# Design review: a nanobody against a DUF1027 domain-containing protein

Target, a DUF1027 domain-containing protein from Mycoplasmatota: MIIETQFGNFTLIDQTKDAFDIVKFQERYVPETFDKYDYIVGDVASDLLRIKGFFDNTKEKRNLKTIPDYINETCNFACGYFILKRIK

Starting nanobody: QVQLVESGGGVVQAGGSLRLSCAASGSSFSTSSGAWYRQAPGNVRRLVAAIYAEIDLENYEDSVRGRFTISRDNAENTVSLQMNSLKPEDTAIYYCNVRTIVRGTPRQEESWGQGTQVTVSS

The site spans target strand residues, including I13, D14, Q15, Y81 and I83, and a helical stretch from L64 to N72. At the start, the binder's CDR2 reaches both regions, while CDR3 lies along target L12 to D18. Numbering is sequential along each chain and follows no antibody scheme. All structures and binding outcomes here are computed predictions, with nothing measured in the laboratory.

## Step 1: R to S at position 107

With R to S at position 107, predicted affinity is maintained. This CDR3 residue only grazes target Q15 and D18 in either form, so there seems little to lose. The starting design remains the current lead.

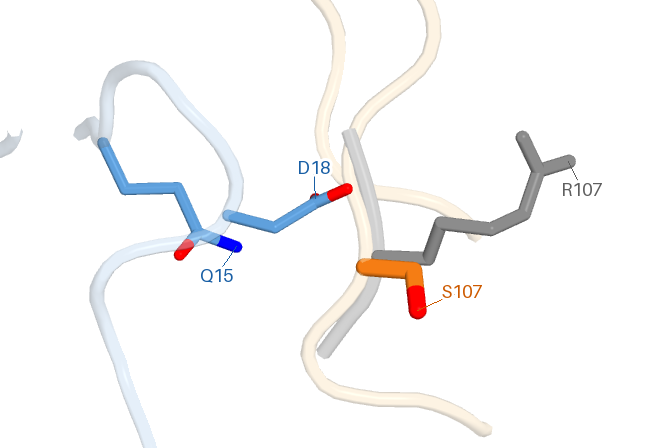
R to S at position 107 near target Q15 and D18, with the old side chain gray, the new one orange and target residues blue. These views use one predicted model apiece and draw its polar contacts as dashes; the text goes by what most predictions agree on, which may be fewer bonds.

## Step 2: Y to R at position 52, L to E at position 57

Carrying Y to R at position 52 and L to E at position 57, the binder is expected to attach far less firmly. In the lead's CDR2, Y52 rests against target D14 and I83, and L57 against target L64, K65, I67 and P68. The variant cannot be placed reliably. Charges probably suit these largely nonpolar contacts poorly, though the two effects cannot be separated.

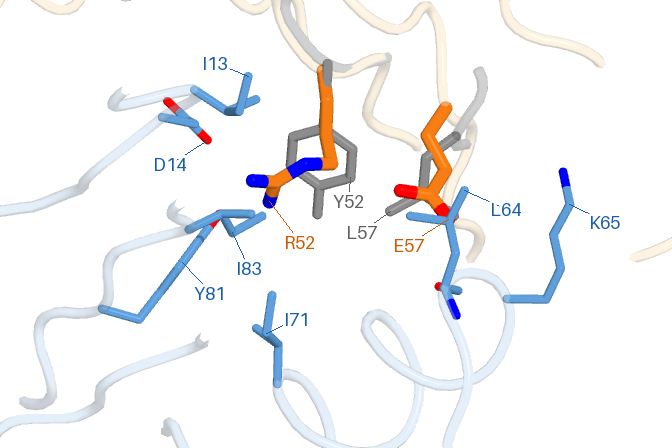
Y to R at position 52 and L to E at position 57, overlaid on the earlier pose near target D14, L64, K65 and I83.

## Step 3: R to K at position 99

With R to K at position 99, modelled recognition is poorer than in the current lead. R99, in CDR3, forms a salt bridge with target D14, lies against T16 and hydrogen-bonds to Y81. Lysine keeps only the D14 interactions, and other CDR3 contacts with target L12 and Q15 drop away. Positive charge alone seems insufficient.

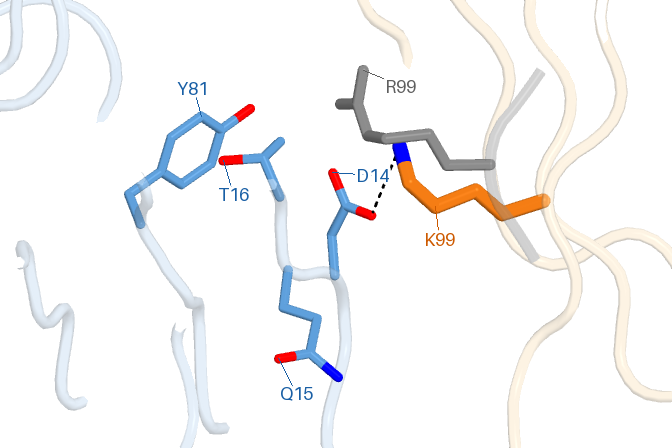
R to K at position 99, with target D14, Q15, T16 and Y81.

## Step 4: R to E at position 99, I to L at position 101

In the model, R to E at position 99 with I to L at position 101 leaves the binder far worse at binding. The lead's I101 contacts target M1 and L12, but the variant has no dependable pose to compare. Repulsion between binder E99 and target D14 is a plausible cause, although the leucine may contribute.

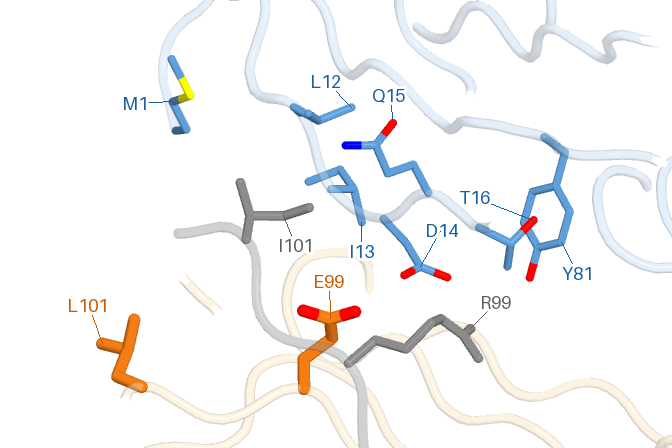
R to E at position 99 and I to L at position 101, overlaid on the earlier pose near target M1, L12, D14 and Y81.

## Step 5: E to L at position 54, I to Y at position 55

Swapping E to L at position 54 and I to Y at position 55 sharply reduces predicted affinity. In the lead, E54 skims target T11 and I13, while I55 sits against that same I13. The variant's placement is uncertain, so contacts cannot show which CDR2 swap is responsible.

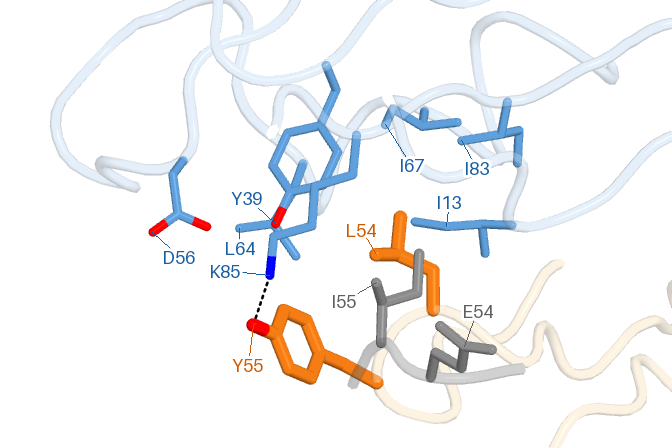
E to L at position 54 and I to Y at position 55, with target I13, Y39, I83 and K85.

## Step 6: Y to M at position 52

For Y to M at position 52, the computed binding outlook is strongly negative. Removing the ring that meets target D14 and I83 leaves no trustworthy pose. Methionine is nonpolar but flexible, which suggests that tyrosine's flat shape or its hydroxyl matters here.

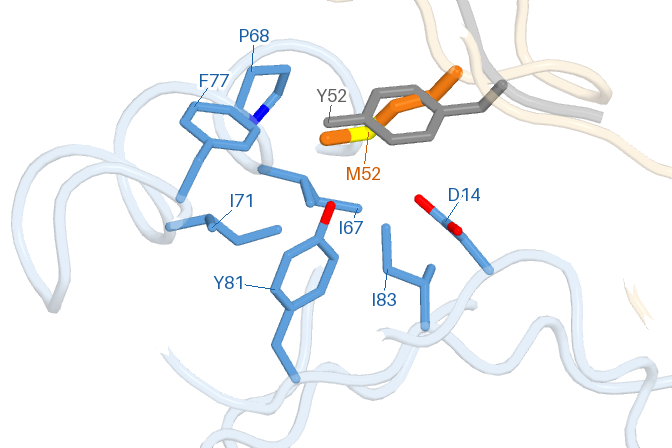
Y to M at position 52, with target D14, I71, Y81 and I83.

## Step 7: G to L at position 34, E to D at position 54

With G to L at position 34 and E to D at position 54, predicted affinity improves. Position 34, in CDR1, has no consistent target contact before or after, and the shorter acid at 54 only brushes target I13. Elsewhere, binder R45 gains contact with target F77 and binder Y52 with target Y81, although binder D62 nears the like-charged target D69. The benefit looks indirect and cannot be assigned to either swap. Both are carried forward.

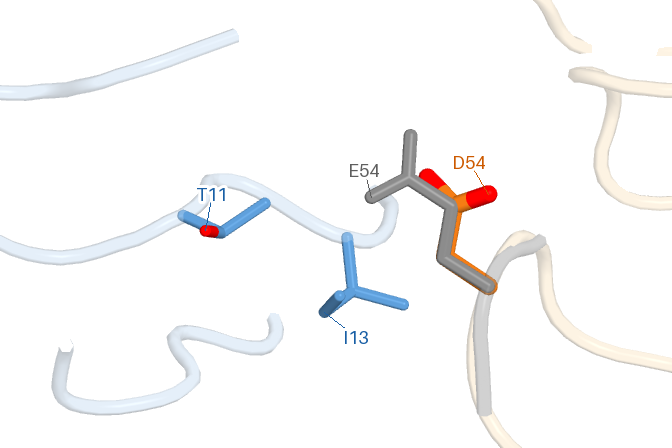
E to D at position 54, with target T11 and I13.

## Step 8: R to N at position 99

Carrying R to N at position 99, the binder is predicted to hold much less firmly. Asparagine hydrogen-bonds to target D14 and the Q15 backbone, but loses the salt bridge and the contacts with T16 and Y81. A short, neutral side chain apparently cannot replace arginine's charge and reach.

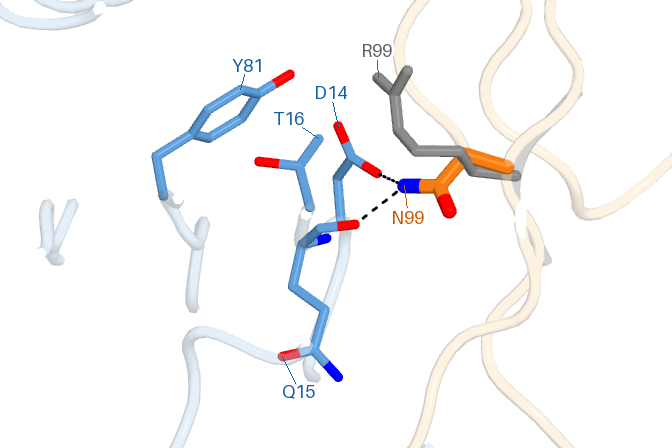
R to N at position 99, with target D14, Q15, T16 and Y81.

## Step 9: N to L at position 59

With N to L at position 59, modelled recognition improves over the current lead. Asparagine touches target P68 and hydrogen-bonds to N72, whereas leucine settles against L64 and P68, a nonpolar patch that plausibly suits it better.

The pose shifts, and framework residues Y37 and R46 gain hydrogen bonds to target Y81 and the N72 backbone, respectively. Binder S33 trades target D14 for the I13 backbone, and binder Y37 leaves target F77. The swap is kept.

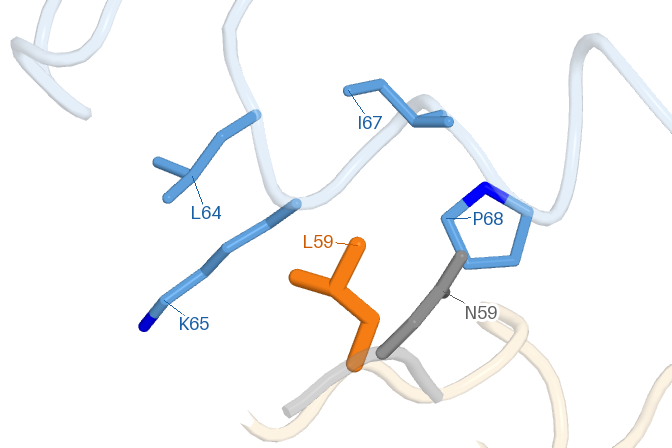
N to L at position 59, with the old binder overlaid on the new pose near target L64 and P68.

## Step 10: P to G at position 106

In the model, P to G at position 106 appears to make the binder better at binding. Glycine gives up proline's contact with target M1 but keeps the backbone hydrogen bond to Q15. In CDR2, D54 gains a backbone hydrogen bond to target K85, I55 meets target Y39, and L57 meets target K65, while CDR1's S33 loses its bond to target I13. A more flexible CDR3 may let the binder seat better. This becomes the current lead.

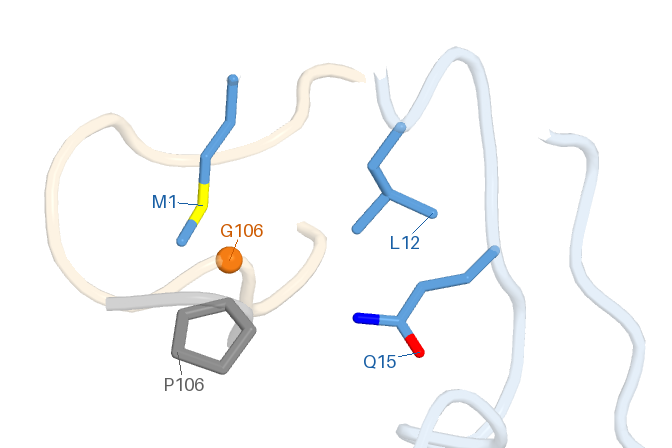
P to G at position 106, with target M1, L12 and Q15.

## Step 11: R to E at position 99

Swapping R to E at position 99 greatly reduces predicted affinity. An acid now sits beside target D14 in place of the salt bridge, and the T16 and Y81 contacts vanish. With no accompanying swap, this supports the repulsion proposed in step 4.

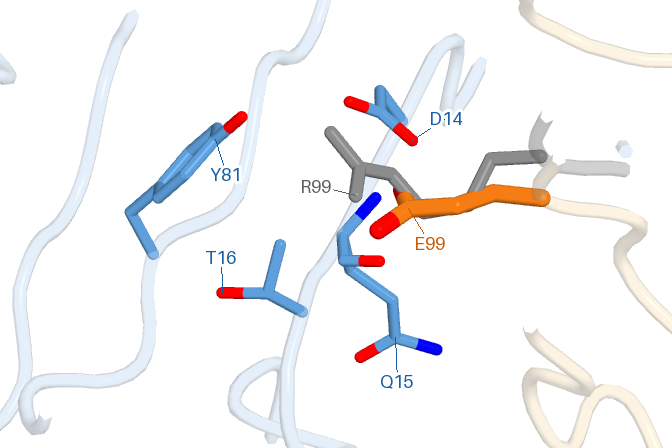
R to E at position 99, with target D14, Q15, T16 and Y81.

## Step 12: L to F at position 59

For L to F at position 59, the predicted outlook is strongly negative. Phenylalanine contacts target P68 and N72 but leaves L64. The framework loses its hydrogen bonds from Y37 and R46, along with L47's contact with target P68. The ring is probably too bulky for the arrangement that leucine allows.

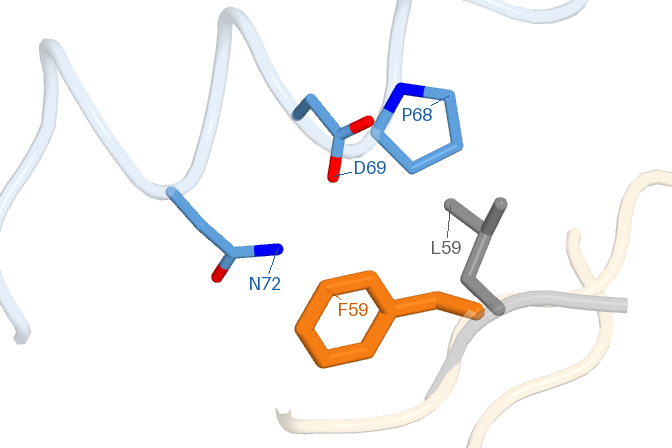
L to F at position 59, with the old binder overlaid on the new pose near target P68, D69 and N72.

## Step 13: G to S at position 104

With G to S at position 104, computed affinity is about the same. Glycine makes only glancing contact with target M1 and serine has no lasting partner, so this CDR3 position seems peripheral. The lead is unchanged.

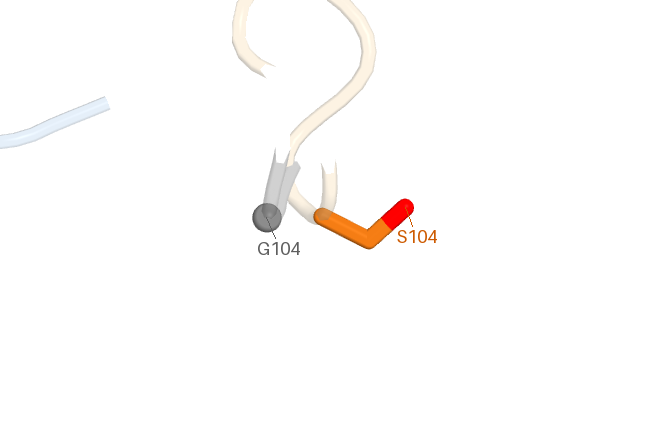
G to S at position 104, with no target residue close enough to draw.

## Step 14: G to K at position 106, R to S at position 107

Carrying G to K at position 106 and R to S at position 107, the binder is expected to attach less firmly. K106 keeps the backbone bond to target Q15, but S107 loses the salt bridge that R107 makes with target D18 in the current lead. CDR2 also loses contacts with target I13, Y39 and K85. This pair alone cannot show which swap is costly.

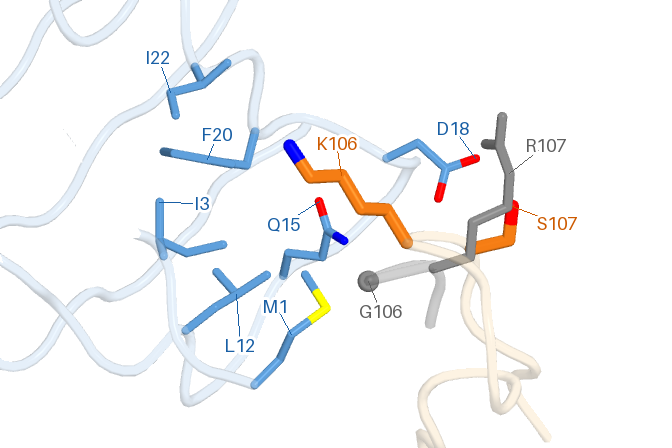
G to K at position 106 and R to S at position 107, with target M1, Q15, D18 and F20.

## Step 15: R to S at position 107

With only R to S at position 107, modelled recognition roughly equals that of the current lead, which stays in place. The salt bridge to target D18 disappears at no clear cost, perhaps because water competes for it. That points to K106, alone or in combination, as the liability in step 14.

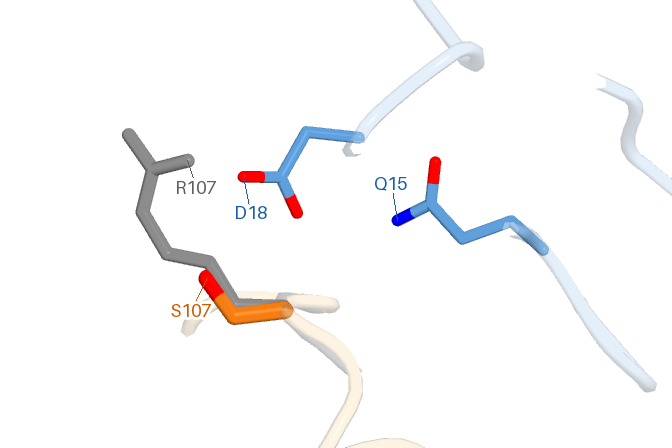
R to S at position 107, with target Q15 and D18.

## Step 16: R to L at position 99

In the model, R to L at position 99 leaves the binder much worse at binding. Leucine scarcely reaches target D14, Q15 and T16, and binder I101 loses contact with target L12. A nonpolar side chain can supply neither the salt bridge nor the bond to target Y81, which likely explains the drop.

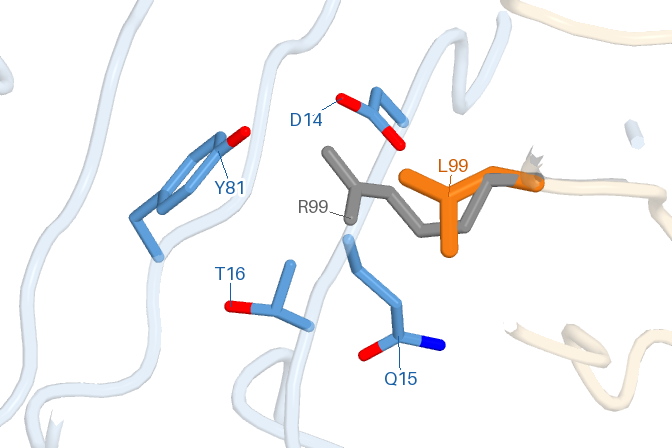
R to L at position 99, with target D14, Q15, T16 and Y81.

## Step 17: Y to R at position 52

Swapping Y to R at position 52 sharply lowers predicted affinity. Tyrosine lies across target I13, D14 and I83. Arginine keeps only I13, adding a hydrogen bond to its backbone, while binder D54 and I55 lose contacts. As with methionine, a flexible chain seems a poor substitute for the ring.

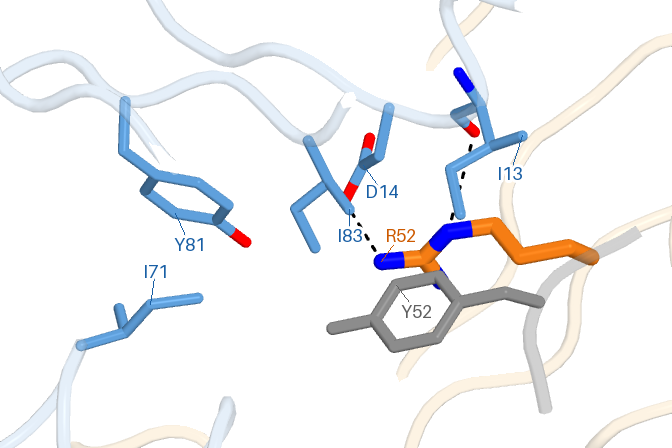
Y to R at position 52, with target I13, D14, Y81 and I83.

## Step 18: R to K at position 99

For R to K at position 99, the computed outlook is negative, as in step 3. Lysine pairs with target D14 but misses T16 and Y81. It costs less than asparagine, leucine or glutamate, suggesting that charge does part of the work and arginine's longer, forked tip adds to it.

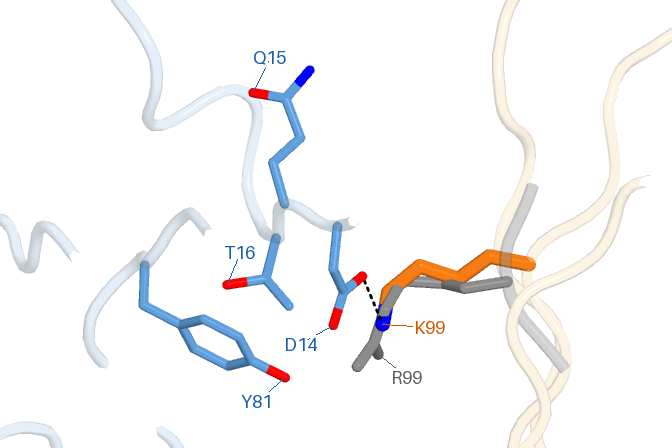
R to K at position 99, with target D14, Q15, T16 and Y81.

## Step 19: L to N at position 59

With L to N at position 59, predicted affinity worsens greatly. Restoring asparagine recovers the hydrogen bond to target N72 but gives up L64. Binder Y37, R46 and L47 lose the same contacts as with phenylalanine, reinforcing the idea that leucine helps seat the framework.

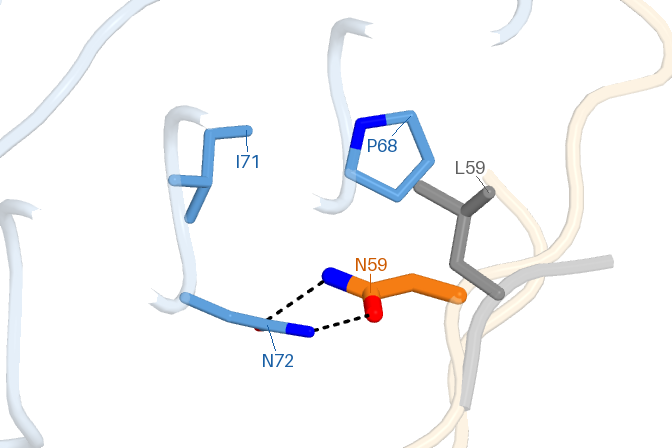
L to N at position 59, with the old binder overlaid on the new pose near target P68, I71 and N72.

## The resulting design

The best design carries G to L at position 34, E to D at position 54, N to L at position 59 and P to G at position 106. It is predicted to bind far better than the start, with a confidently modelled interface.

Final sequence: QVQLVESGGGVVQAGGSLRLSCAASGSSFSTSSLAWYRQAPGNVRRLVAAIYADIDLELYEDSVRGRFTISRDNAENTVSLQMNSLKPEDTAIYYCNVRTIVRGTGRQEESWGQGTQVTVSS

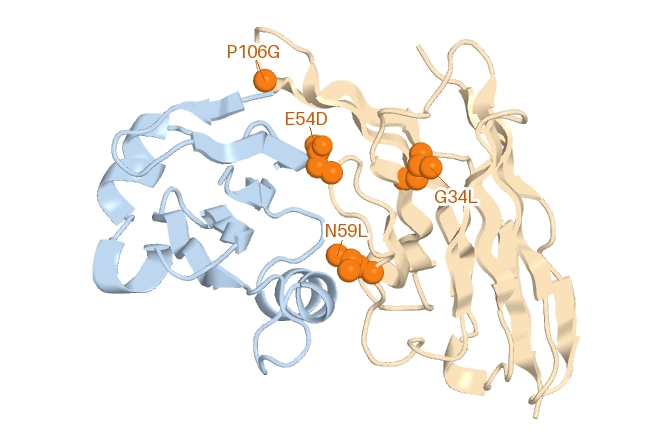
The whole final complex, with the target pale blue, the binder pale orange and side chains that differ from the start as orange spheres.

## What this target wants from a binder

The predictions favor three anchors on the binder. Position 99 calls for arginine, which pairs with target D14 while reaching T16 and Y81. Position 52 does best with tyrosine's ring across target I13, D14 and I83. Position 59 prefers a medium-sized aliphatic side chain, leucine, against target L64 and P68, in a pose where framework Y37, R46 and L47 also engage the target.

Around these anchors, the predictions favor glycine at 106, whose backbone suffices to bond to target Q15. L34 and D54 are best kept together, since their benefit is seen only as a pair. Positions 104 and 107 each tolerate serine.

The swaps to avoid are acidic or neutral residues at 99, with lysine a smaller setback, methionine or arginine at 52, phenylalanine or asparagine at 59, and probably lysine at 106. The combination of L54 and Y55 is also strongly disfavored. An added hydrogen bond, as with R52 or N59, is no sign of better predicted binding when the surrounding fit is lost.